Student: How does a nanobody grip a site where greasy helical side chains lie beside a loop offering bare backbone and an acidic group?

Tutor: It has to combine nonpolar packing with well-placed hydrogen bonds. The target is an NADPH-dependent reductive aminase-like C-terminal domain-containing protein from Actinomycetes. All structures and binding effects here come from computation, not measurement.

Student: The target sequence is: MMWSILNAWLQGTALLRTAGVDAATYAPFAQQIATVVAEWLPGHAEQVDSGSFRAEVSALETDARAMAHLIEESEAAGVNAELPKLFKAMADRSIAAGHGGEQYPVLIEEFGKPGDA

The starting nanobody is: EVQLVESGGGVVQPGGSLRLSCAASGFTISKALMYWYRQAAGIERELIASISPPGSIYYVDSVKGRFTISRDNSENTMYLQMNSLRAEDTGLYYCAKLESITYDFFTGRITLPLVWGQGTLVTVSS

Co-folded model of the target and the binder:
């Protein structure tokens, strides 16, 4: 968990620096985003335990489009996009399996599989 | 009420210099991320420089070494010293203040809404 949060913050920092936003300005905003996302975890845990992934916040295919947008913006700004590409590859496999209308925790099934390429 | 008033634009020959001013009111300039933008005719506004609250400075490559951003906190004013001016530097120059950072959880987009001044015209012509 720790390294995933730090890597996401560092990637966002690298992108925002190309728009003249320094790390000290971004850091408290990133804290607020992380706090909001942490509040979703209890509801997501219920979905993982029940195996029922009804889209309540957003559908996985909506999340994948947001990842694609982040990849496009990062590459246009000359920023490494390996992190969102990893997320999108997992989301794309789950969508191809018919889960595009389900909520994000359906990706737990991808973690139960051997990695592809 | 947040207001930004640019001044110091004018007509100058290539190789010349100008100093632009941005007088701020309704907030403390040293506590805001401040920008200079410019807009040539028929083109979208482009970021050219910024200064953060602790004093971190950014320049776009096309102005590095020629332009210097600074601020005078006692006068609540930001400056842009423009040296070695070129014809391609012609345009309307704006100061701007970062209002907030907003995040849309559905699109994953971060938006940097700015408060703008009215602009001051810089013309570089022989």
């Amino acid at each position: 968990m720790m390294w995933s949060i730090l890597n996401a913050w560092l990637q966002g920092t690298a992108l925002l620096r190309t728009a003249g936003v320094d790390a000290a300005t971004y850091a408290p905003f990133a804290q607020q985003i992380a706090t909001v996302v942490a509040e979703w975890l209890p509801g997501h845990a219920e979905q993982v335990d029940s195996g029922s992934f009804r889209a309540e916040v957003s559908a996985l295919e909506t999340d994948a489009r947001a990842m694609a947008h982040l990849i496009e913006e990062s590459e246009a700004a000359g920023v490494n996009a390996e992190l969102p590409k990893l997320f999108k590859a997992m989301a794309d496999r789950s969508i191809a399996a018919g889960h595009g209308g389900e909520q994000y925790p359906v990706l737990i099934e991808e973690f139960g599989k051997p990695g592809d390429a | 009420e947040v207001q930004l008033v640019e001044s110091g634009g004018g007509v100058v020959q290539p190789g010349g210099s100008l100093r632009l001013s941005c007088a701020a009111s309704g907030f403390t300039i040293s506590k805001a991320l401040m920008y200079w933008y410019r807009q040539a005719a028929g083109i979208e506004r482009e970021l050219i420089a910024s200064i953060s609250p602790p004093g971190s400075i950014y320049y776009v490559d096309s102005v590095k070494g020629r332009f210097t951003i600074s601020r005078d906190n006692s006068e609540n004013t930001m400056y842009l010293q423009m040296n070695s001016l070129r014809a391609e530097d012609t345009g309307l120059y704006y100061c701007a203040k970062l209002e907030s950072i907003t995040y849309d959880f559905f699109t994953g987009r971060i938006t940097l809404p700015l408060v703008w001044g009215q602009g001051t015209l810089v013309t570089v012509s022989s």

Numbering runs sequentially along each chain, without an antibody scheme. What does mutating the binder's Ser52 to Asp, in CDR2, do?

Tutor: The modelled interaction gets weaker. Ser52 hydrogen-bonds to the target's Asp22, whereas the variant has no reliable pose. Losing a small hydroxyl donor beside that carboxylate is a plausible cause.

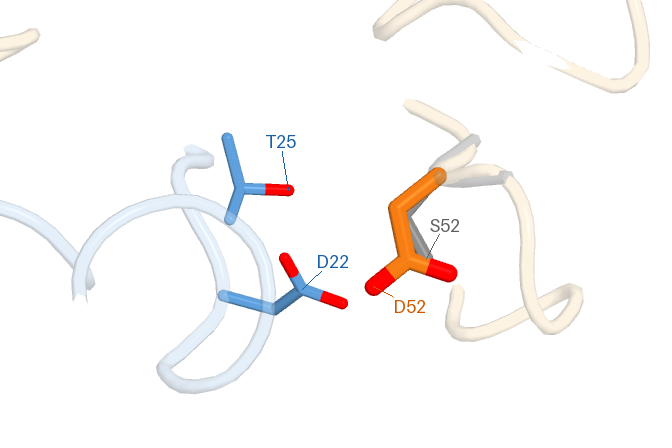
Ser52 to Asp, overlaid on the earlier pose near target Asp22 and Thr25, with the old side chain gray, the new one orange and target residues blue. In every panel, a dashed line is a polar contact in that particular model; the text counts only contacts that most of the models share.

Student: And Ser52 to Asn?

Tutor: This is also a poorer predicted binder than the start, again without a trustworthy pose. Asparagine is neutral and can donate hydrogen bonds, so serine's size and geometry probably matter beyond charge.

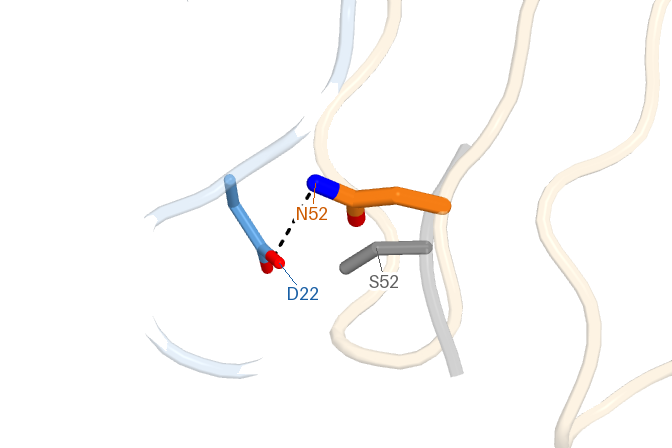
Ser52 to Asn, with target Asp22.

Student: What about Ile110 to Tyr, in CDR3?

Tutor: The modelled interaction gets stronger, making this the running best. Isoleucine rests against the target's Leu16 and Tyr26. Tyrosine keeps both, reaches Leu15 and Phe29, and hydrogen-bonds to Tyr26. A larger ring with a polar tip seems to suit this hydrophobic patch, even though binder Arg109 loses its salt bridge to target Glu73.

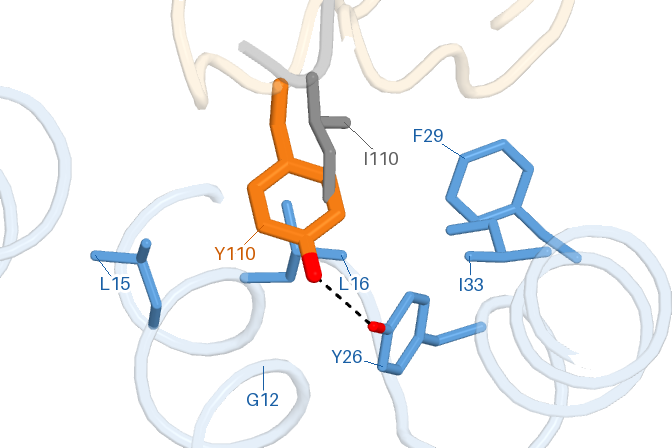
Ile110 to Tyr, with target Leu15, Leu16, Tyr26 and Phe29.

Student: How does Tyr58 to Thr, in CDR2, compare?

Tutor: It is a poorer predicted binder than the running best. Tyr58 lies against the target's Gly20 and hydrogen-bonds to the Thr18 backbone. Threonine makes no lasting contact, presumably being too short, and binder Ser50 also loses its bond to the Gly20 backbone.

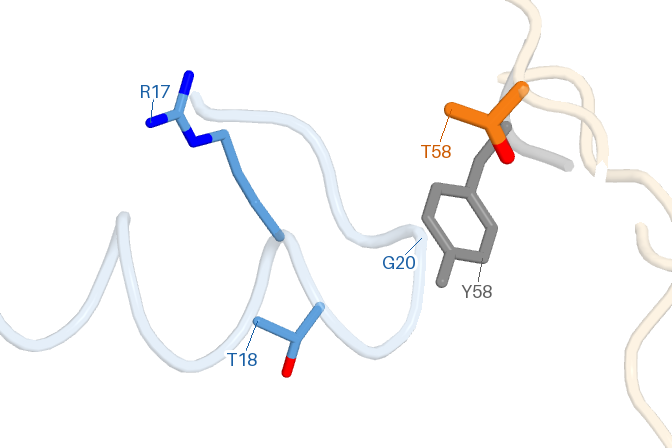
Tyr58 to Thr, with target Arg17, Thr18 and Gly20.

Student: What happens with Leu33 to Ala, in CDR1?

Tutor: The modelled interaction weakens. Leucine meets the target's Val21, while alanine only grazes Thr25. Binder Tyr35 and Leu47 also lose hold of target Ala19, suggesting that leucine's shape helps seat its neighbours.

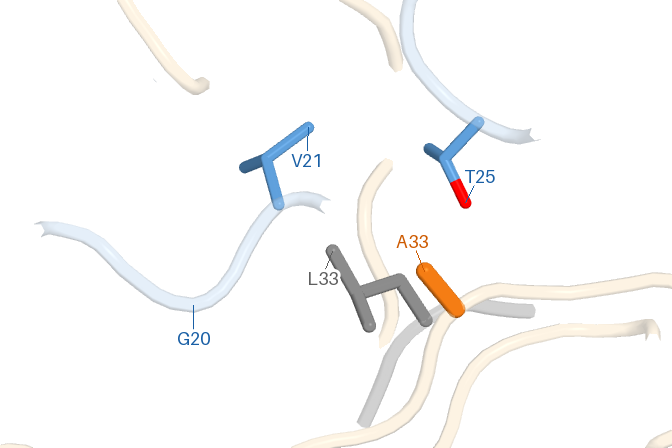
Leu33 to Ala, with target Gly20, Val21 and Thr25.

Student: And Ser56 to Thr, in CDR2?

Tutor: That gives a better predicted binder, so Thr56 joins Tyr110 in the running best. Either residue sits against the target's Asp22, and binder Ile101 loses contact with target Thr25. The contacts don't explain the gain.

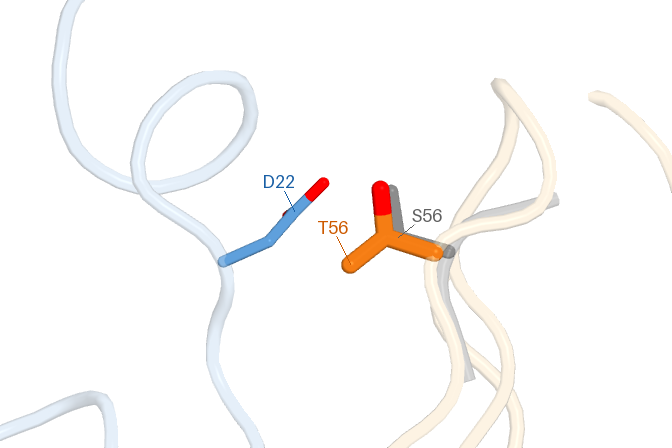
Ser56 to Thr, with target Asp22.

Student: What does Lys31 to Glu do in CDR1?

Tutor: Predicted binding is about the same, and the running best keeps lysine. Neither side chain touches the target consistently, which may be why reversing the charge matters so little.

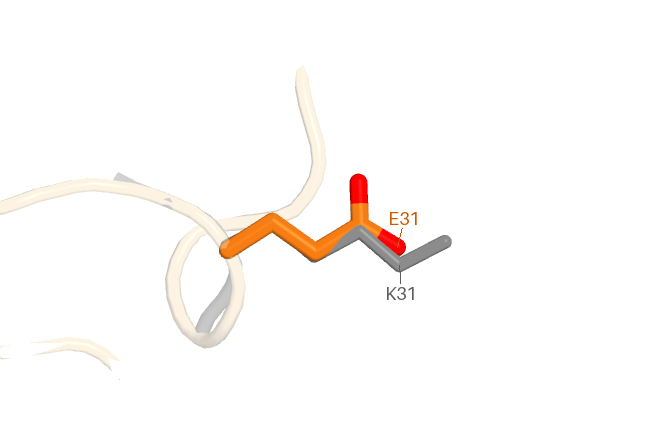
Lys31 to Glu, with no target residue near enough to draw.

Student: What about Tyr110 to Ile, with Thr56 present?

Tutor: The modelled interaction gets much weaker. Isoleucine still touches the target's Leu16 and Tyr26, but gives up Phe29, Ile33 and the hydrogen bond to Tyr26. Being hydrophobic apparently meets only part of this position's needs.

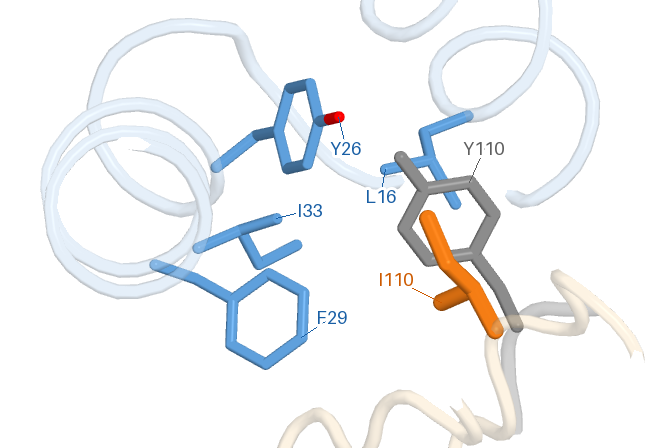
Tyr110 to Ile, with target Leu16, Tyr26, Phe29 and Ile33.

Student: How does Leu112 to Tyr, in CDR3, fare?

Tutor: It is a far poorer predicted binder. Leucine contacts the target's Val21, whereas tyrosine lies against Leu16 and Ala19. Binder Tyr35 and Ser50 lose their backbone hydrogen bonds to target Ala19 and Gly20, so the bulkier ring may push that stretch out of reach.

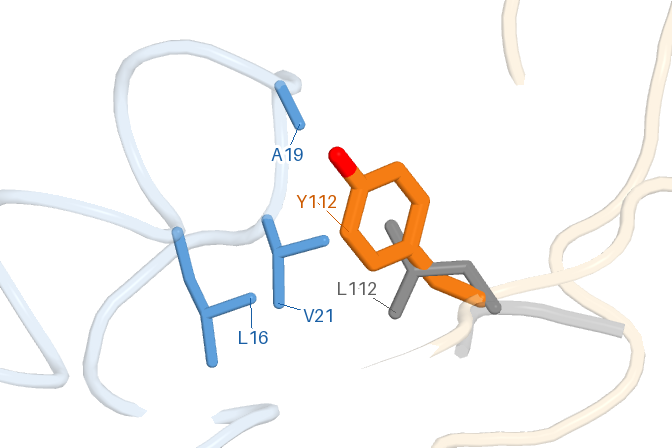
Leu112 to Tyr, with target Leu16, Ala19 and Val21.

Student: And Leu33 to Ile?

Tutor: The modelled interaction weakens sharply. Isoleucine keeps the target's Val21 and adds Thr25, but binder Ser50 and Tyr58 lose their bonds to the target backbone. Branching closer to the main chain may disturb the fit nearby, despite the unchanged size.

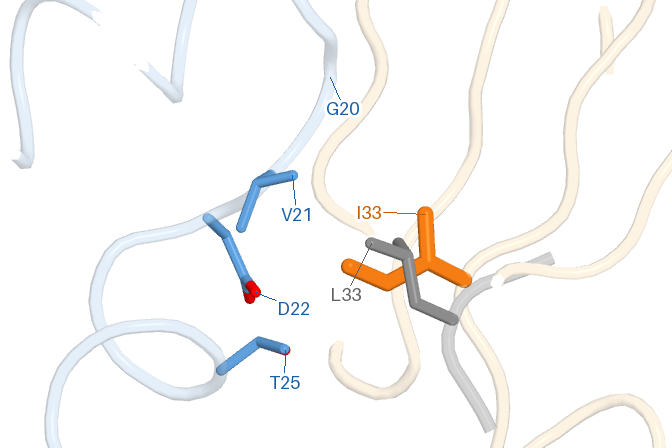
Leu33 to Ile, with target Gly20, Val21, Asp22 and Thr25.

Student: What comes of Phe106 to Asp, in CDR3?

Tutor: A poorer predicted binder results. Phenylalanine leans on the target's loop residue Ser58, while aspartate merely brushes Thr62 and Ala66. A short, charged group that is costly to pull from water probably cannot replace the ring's broad surface.

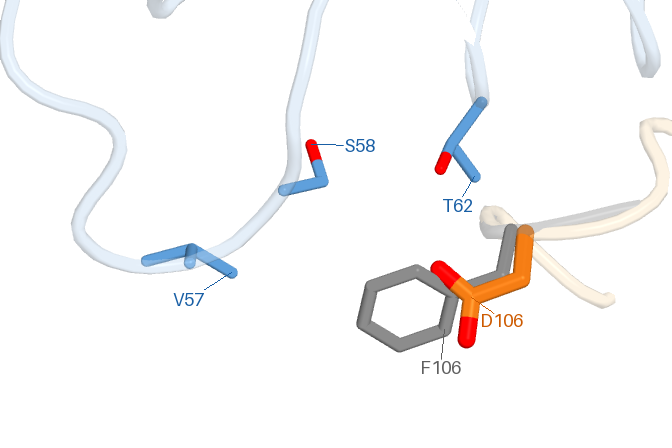
Phe106 to Asp, with target Val57, Ser58 and Thr62.

Student: And next door, Thr107 to Tyr?

Tutor: The modelled interaction strengthens, and this variant becomes the running best. The residue's backbone hydrogen bond to the target's His69 persists, and the ring now rests on that histidine as binder Arg109 leaves it. Binder Tyr110 also gains target Gly12 and Leu15, so the benefit may extend beyond the aromatic pairing.

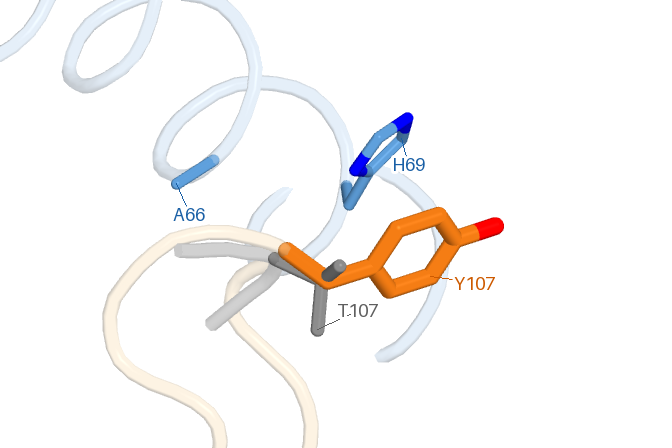
Thr107 to Tyr, with target Ala66 and His69.

Student: What about Pro53 to Ala, in CDR2?

Tutor: Predicted binding is much weaker. Proline only skims the target's Thr25 and alanine has no stable contact, yet the binder's pose shifts. Direct contacts explain little here; proline's rigidity may hold CDR2 in shape.

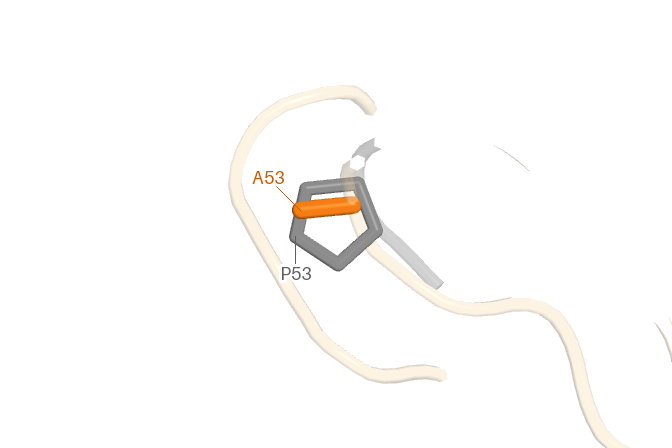
Pro53 to Ala, with the old binder overlaid on the new pose and no target residue near enough to draw.

Student: How does Ile101 to Met, in CDR3, compare?

Tutor: It makes a much poorer predicted binder. Isoleucine covers the target's Thr25, Tyr26 and Phe29. Methionine keeps Phe29 but turns to Leu16 and Val21, while binder Tyr110 loses target Gly12 and Leu15. The longer, flexible chain seems to unsettle the surrounding packing.

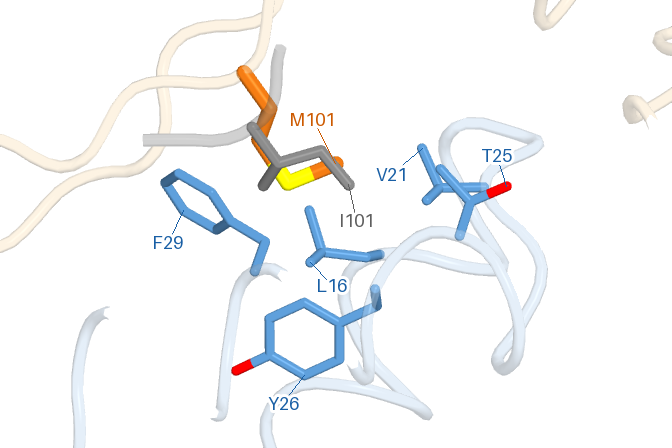
Ile101 to Met, with target Leu16, Val21, Thr25, Tyr26 and Phe29.

Student: And Tyr110 to Ile, now alongside Tyr107?

Tutor: Again the modelled interaction is far weaker. Contact with the target's Leu16 and Tyr26 survives, but Gly12, Leu15 and the Tyr26 hydrogen bond are lost. These variants cannot separate the ring's contribution from the hydroxyl's.

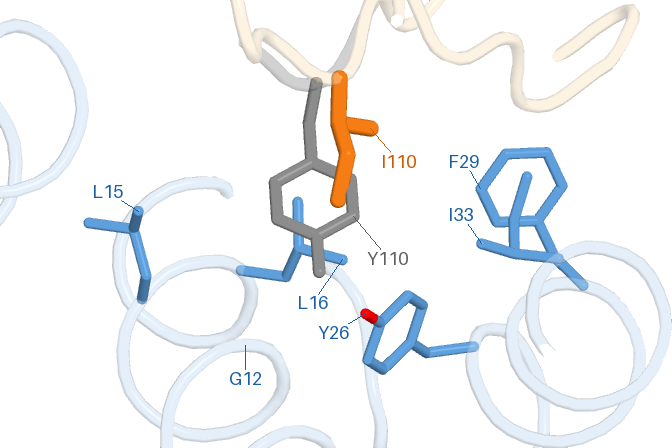
Tyr110 to Ile, with target Gly12, Leu15, Leu16 and Tyr26.

Student: What does Pro54 to Lys do in CDR2?

Tutor: This variant is a far poorer predicted binder. Proline lightly touches the target's Asp22, and with lysine no dependable pose emerges. Loop shape may count for more than an opposite charge near that acid, though there are no contacts to confirm it.

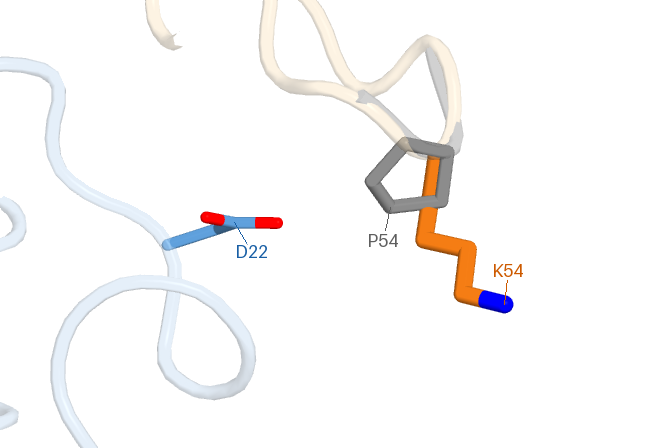
Pro54 to Lys, overlaid on the earlier pose, with target Asp22.

Student: Which design ranks highest overall?

Tutor: The one combining Ile110 to Tyr, Ser56 to Thr and Thr107 to Tyr. It is a far better predicted binder than the start, with moderate confidence in its modelled interface.

Its sequence is: EVQLVESGGGVVQPGGSLRLSCAASGFTISKALMYWYRQAAGIERELIASISPPGTIYYVDSVKGRFTISRDNSENTMYLQMNSLRAEDTGLYYCAKLESITYDFFYGRYTLPLVWGQGTLVTVSS

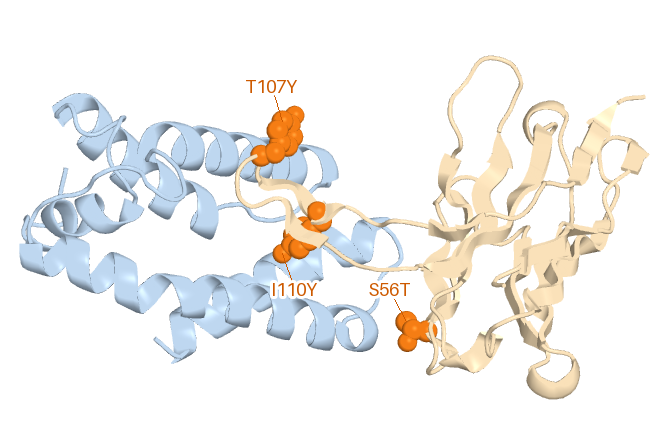
The final complex, with the target pale blue, the binder pale orange and side chains that differ from the start as orange spheres.

Student: So what does this target want from a binder?

Tutor: Against the helices, the predictions favor an aromatic-rich CDR3: Tyr110 packing and hydrogen-bonding at target Tyr26, Tyr107 on target His69, and compact, branched Ile101. Binder Phe106 supplies a ring for the target's Val57 and Ser58 loop. Binder Tyr103 and Phe105 cover the hydrophobic stretch from target Ile33 to Trp40, though no variant tests them.

Around the target's Thr18 to Asp22, the predictions favor binder leucines at 33 and 112, a small hydroxyl at 52 and threonine at 56, with Tyr35, Ser50 and Tyr58 bonding to the target backbone. They argue against replacing the prolines at 53 and 54, putting aspartate at 52 or 106, shrinking the contacting tyrosines, or reshaping a hydrophobic side chain at the cost of its neighbours' hydrogen bonds.